Client: Which surface of the target does this minibinder cover?

Consultant: A mostly helical patch on a bacterial Roadblock/LAMTOR2 domain-containing protein, where phenylalanines lie among arginines and lysines. All structures and effects here are computed, not measured, with each effect coming from a comparison of predicted interfaces.

Client: Here is the target sequence: MSFREILEGFHAKDPAVRGGALAGADGLAVAEWSAVPEAQDLGALCAEMAQFFKESGRIARENGLGECSEVFLAGDRGQIYFRRVTGDYFLLLVADPGAVPGKCRFLLRRGAFRAREML

And here is the 72-residue starting binder: MDEKLLKEAFIIESQHYPILDKILRENGIDPDGLPSKEAYEKVEKLYEKYGDDHIKVKALYIIYKEDYEDEQ

Each mutant is made from the incumbent, the best design so far. What does D70->S, in the binder's third helix, do?

Consultant: It is predicted to be tolerated, with no real gain, so the starting design remains the incumbent. The model cannot place either version reliably on the target, which leaves no contacts to compare.

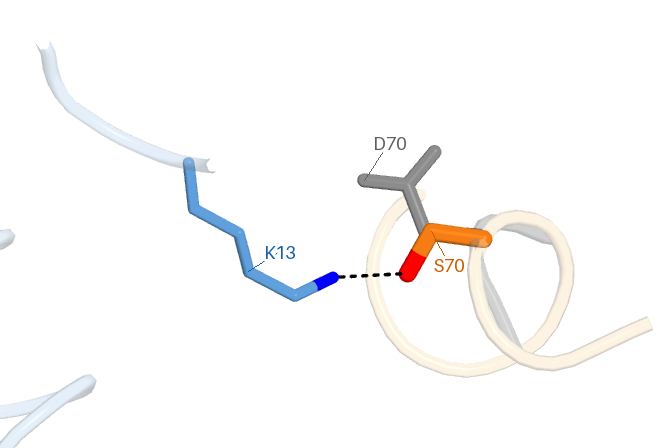
Binder mutation D70->S is shown with the old side chain in gray, the new one in orange and target K13 in blue. Only one of the repeated predictions is pictured each time, with dashes for its possible hydrogen bonds; some don't hold up in repeat predictions, and the text doesn't count them.

Client: What about Y17->R, in the first helix?

Consultant: That is predicted to be damaging. An aromatic ring gives way to a flexible, positive side chain, but with both placements uncertain, no particular contact can be blamed.

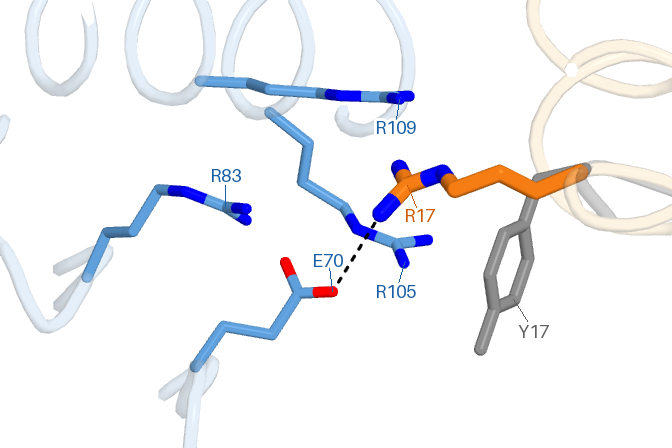
Y17->R appears with target E70, R83, R105 and R109, the old binder overlaid on the new pose.

Client: And S14->K, on the same helix?

Consultant: This mutant is less likely to bind, by the model. Lysine adds length and positive charge where serine is small and neutral, and the binding arrangement stays unresolved.

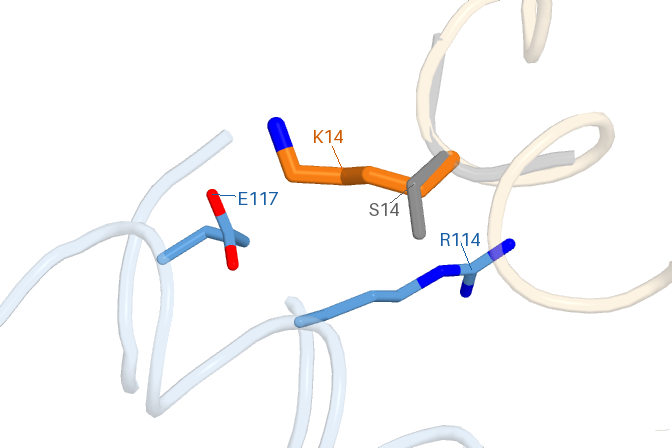
S14->K appears with target R114 and E117, the old binder overlaid on the new pose.

Client: How does F10->I fare, a turn earlier?

Consultant: It is predicted to destabilize the complex. Isoleucine keeps the position hydrophobic but swaps a flat ring for a branched chain. There is no dependable pose to interpret.

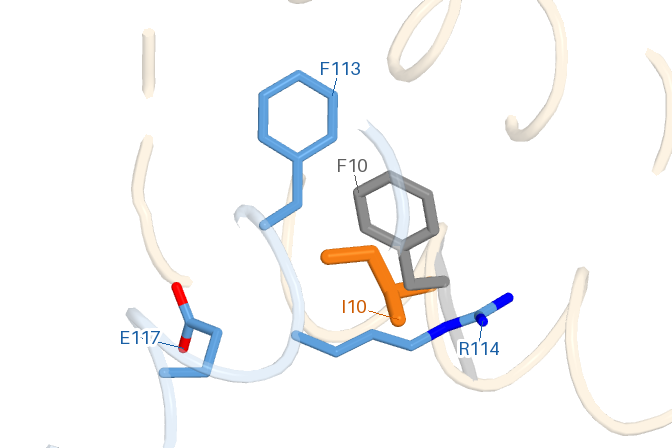
F10->I is drawn with target F113, R114 and E117, the old binder superposed on the new pose.

Client: What happens with S14->R?

Consultant: The mutation is predicted to be damaging. Docking is still uncertain, though this and the lysine result suggest that position 14 dislikes long, positive side chains.

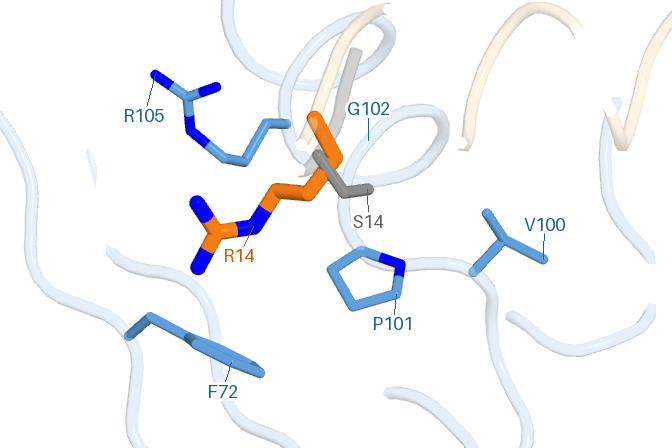
S14->R is shown among target F72, V100, P101, G102 and R105.

Client: And Y17->N?

Consultant: By the model, binding becomes less likely. Asparagine can form hydrogen bonds, as tyrosine can, but lacks its reach and ring. No trustworthy contacts show which difference matters.

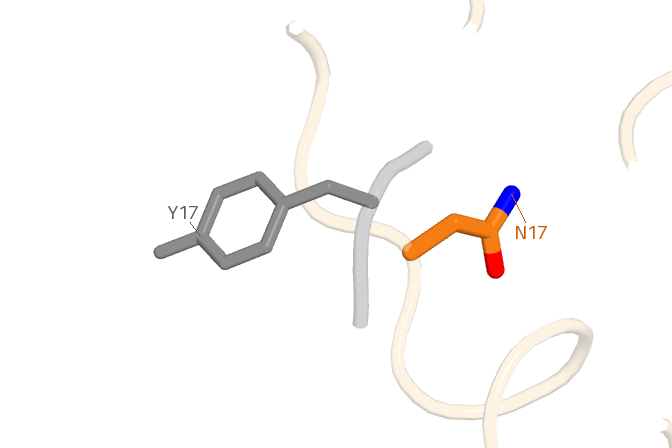
Y17->N is shown with the old binder overlaid on the new pose.

Client: What of Y17->S?

Consultant: It too is predicted to destabilize the complex. The binder still has no settled placement, but a hydroxyl alone seems a poor substitute for tyrosine.

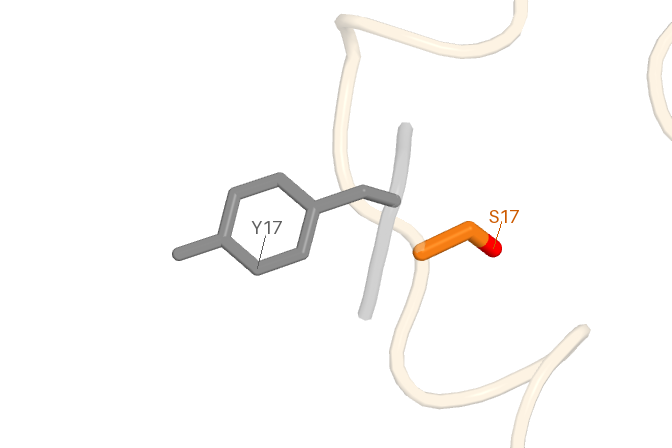
Y17->S is drawn with the old binder superposed on the new pose.

Client: What does F10->V do?

Consultant: Valine is predicted to be damaging, again without a reliable pose. Taken with isoleucine, it hints that position 10 needs more than hydrophobicity.

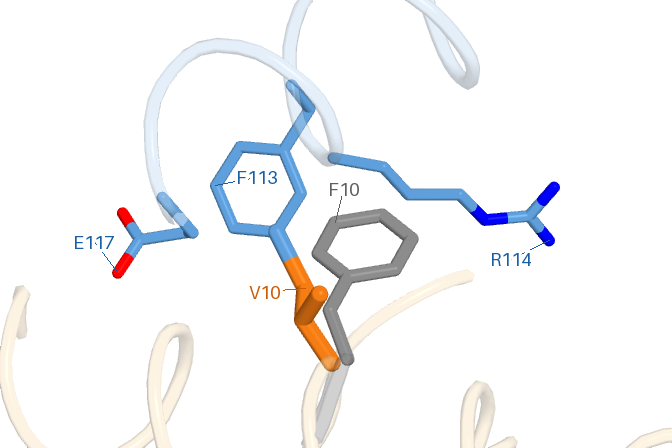
F10->V appears with target F113, R114 and E117, the old binder overlaid on the new pose.

Client: How about P35->S, in the loop before the second helix?

Consultant: It is predicted to be advantageous, and this mutant becomes the incumbent. The binder now takes a well-defined position, with its S35 resting against target F113. Proline restricts the backbone, so replacing it may let the loop adapt to the target.

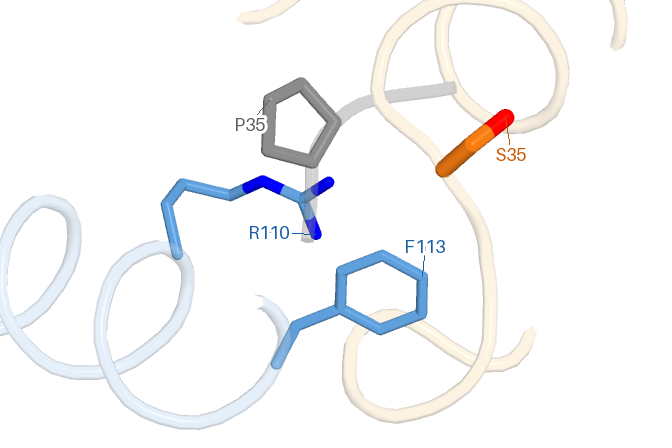
P35->S is drawn with target R110 and F113, the old binder superposed on the new pose.

Client: With S35 in place, what does D67->W do in the third helix?

Consultant: It is predicted to be tolerated, leaving the incumbent unchanged. Tryptophan keeps the aspartate's packing against target F106 and R110 but loses its salt bridges to R110 and R114. Elsewhere, binder D70 gains a salt bridge to target K13, while hydrogen bonds disappear from binder Y17 to target E70 and from binder L34 and S36 to target R110. The new bridge and the large ring may offset those losses.

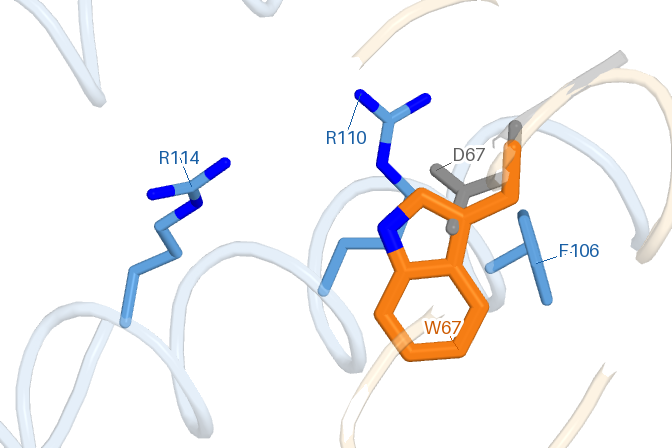
D67->W is shown beside target F106, R110 and R114.

Client: And Y17->D?

Consultant: The mutant is less likely to bind, by the model. Binder Y17 lies against target R105 and hydrogen-bonds to target E70, whereas aspartate holds no lasting contact. Binder S35 also loses touch with target F113. Aspartate is probably too short to replace the ring.

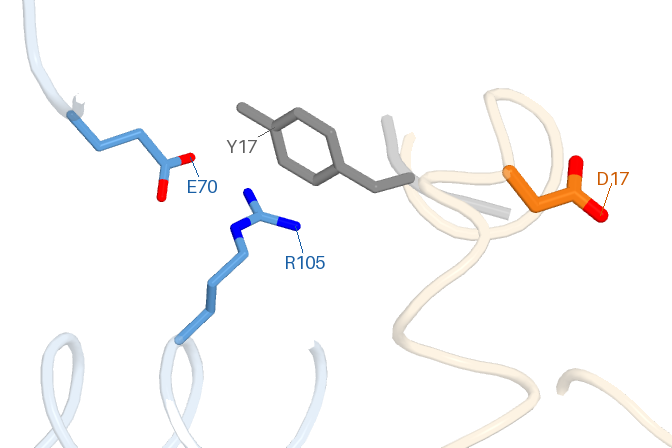
Y17->D is shown with target E70 and R105.

Client: What is the outcome for F10->D?

Consultant: It is predicted to be severely damaging. Binder F10 nestles against target K103 and F106, and with aspartate there the binder loses its defined placement. A carboxylate presumably cannot replace a ring's packing against phenylalanine and the hydrocarbon stem of lysine.

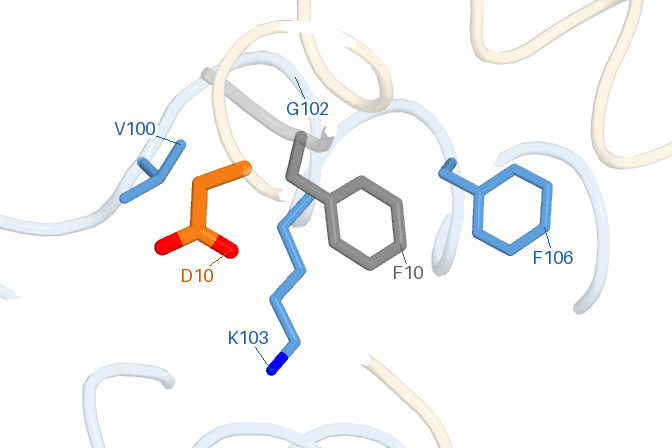
F10->D is shown among target V100, G102, K103 and F106.

Client: Back in the loop, what about S35->D?

Consultant: The change is predicted to be neutral, so serine stays. Aspartate also touches target F113, although binder S36 loses its hydrogen bond to target R110. Their similar showing suggests that the earlier gain owes more to removing proline than to serine itself.

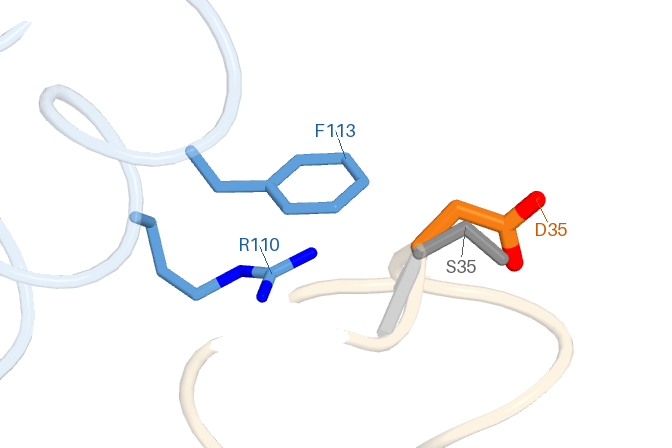
S35->D is drawn beside target R110 and F113.

Client: And F10->T?

Consultant: That is predicted to destabilize the complex greatly. Without the ring against target K103 and F106, the model no longer settles on a pose. Threonine is uncharged, so loss of the aromatic surface is the likelier common cause at this position.

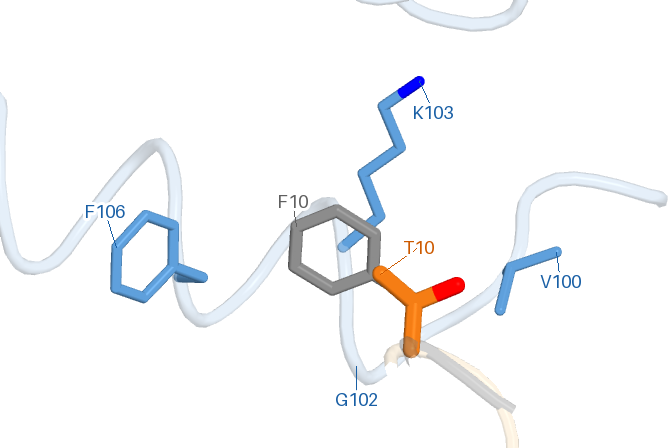
F10->T appears with target V100, G102, K103 and F106.

Client: What does the loop mutation L34->M do?

Consultant: It is predicted to stabilize the complex, and it joins S35 in the new incumbent. Both residues hydrogen-bond to target R110 through the backbone, so that contact doesn't explain the gain. Binder D32 now leans on target R109, while binder Y17 loses its hydrogen bond to target E70. The loop may simply seat better.

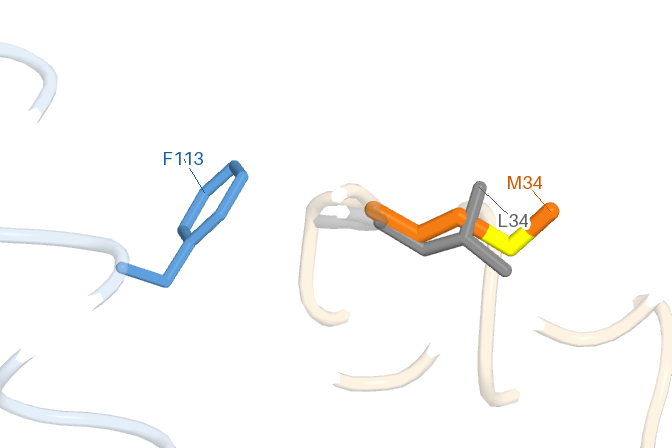
L34->M is shown near target F113.

Client: How does E13->L fare, in the binder's first helix?

Consultant: This mutant is more likely to bind, by the model, and takes over as the incumbent. Leucine keeps the glutamate's contact with target G102 but gives up its salt bridge to target R105, and binder D21 loses its bridge to R105 too. Glycine leaves the target backbone exposed, and a nonpolar side chain may cover it at less cost than a charge that must shed water.

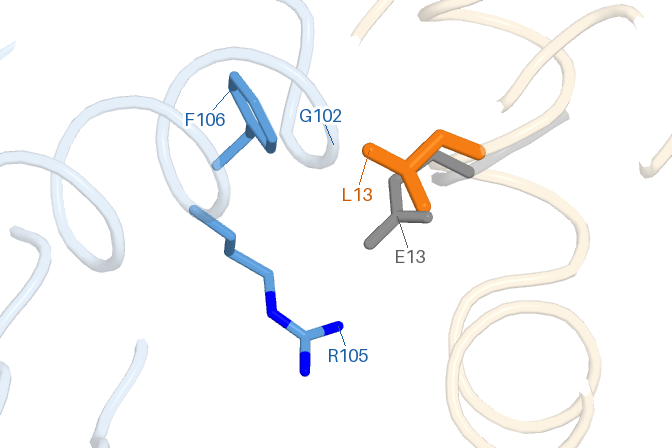
E13->L is drawn with target G102, R105 and F106.

Client: And D67->K?

Consultant: Lysine is predicted to be highly damaging. Binder D67 touches target F106 and pairs with target R110 and R114, while the mutant has no reliable placement. Since tryptophan drops those salt bridges without net harm on an earlier incumbent, repulsion from the arginines is the more plausible cause.

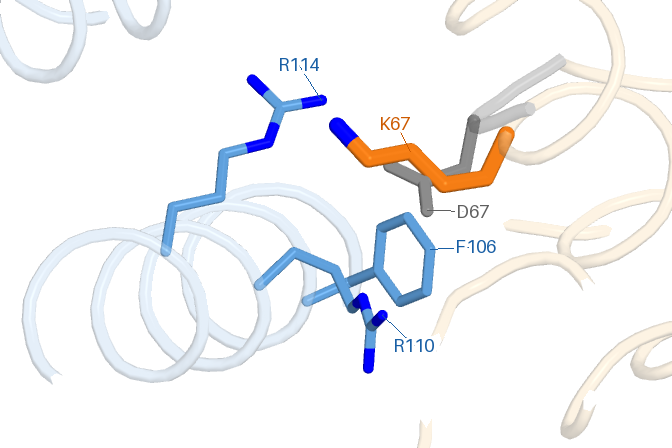
D67->K appears beside target F106, R110 and R114.

Client: What about F10->W?

Consultant: It is predicted to be tolerated but no better, so the incumbent keeps F10. Tryptophan sits against target K103 and F106 just as phenylalanine does, supporting the idea that this site needs an aromatic ring.

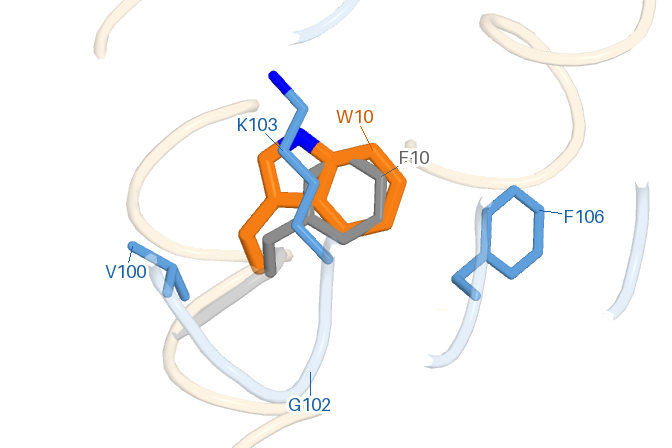
F10->W is shown among target V100, G102, K103 and F106.

Client: And Y17->I?

Consultant: Binding is far less likely, by the model. Both tyrosine and isoleucine contact target R105, so the contacts don't account for the drop. Perhaps a flat ring lies along arginine in a way that none of the replacements can match.

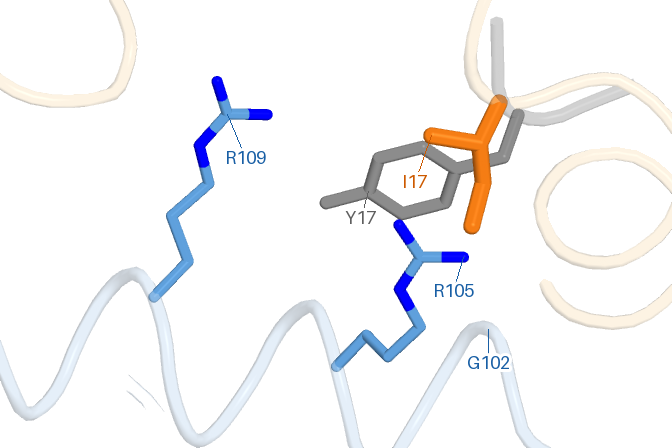
Y17->I is drawn with target G102, R105 and R109.

Client: Which design is best overall?

Consultant: The one carrying P35->S, L34->M and E13->L. By the model, it is far more likely to bind than the starting design, and its interface is confidently predicted.

Its sequence is: MDEKLLKEAFIILSQHYPILDKILRENGIDPDGMSSKEAYEKVEKLYEKYGDDHIKVKALYIIYKEDYEDEQ

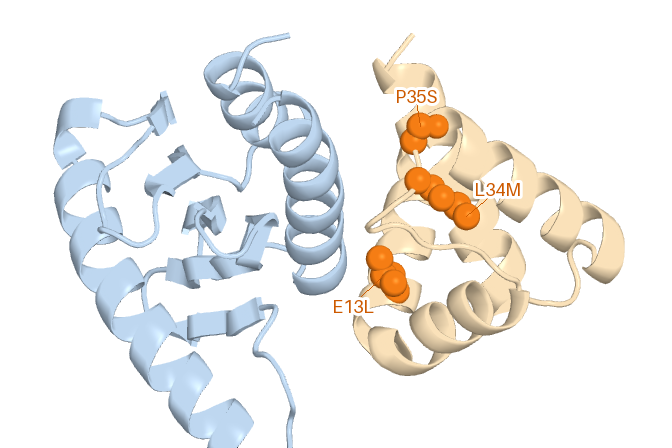
The whole final complex shows the target in pale blue and the binder in pale orange, with the side chains that differ from the start as orange spheres.

Client: So what does this target want from a binder?

Consultant: The predictions favor nonpolar packing around target G102 and F106, bordered by acidic and polar groups that meet the arginines. On the binder's first helix, that means phenylalanine or tryptophan at 10 against target K103 and F106, leucine at 13 over target G102, a small serine at 14 hydrogen-bonding to that glycine's backbone, and tyrosine at 17 against target R105. From the third helix, binder I63, Y64 and D67 also gather on target F106.

Around this core, modelled salt bridges join binder D21 to target R109, binder D32 to target R83 and R109, binder D67 to target R110 and R114, and binder E71 to target R114. Of these acids, only D67 is probed by mutation. The binder's loop hydrogen-bonds to target R110 through the backbone of P31 and M34, and the predictions favor methionine at 34 with serine or aspartate at 35.

They disfavor proline at 35, nonaromatic replacements at 10 or 17, and positive charge at 14, 17 or 67. Nor is every salt bridge worth keeping, even on so basic a surface: at binder position 13, the predictions prefer leucine to glutamate.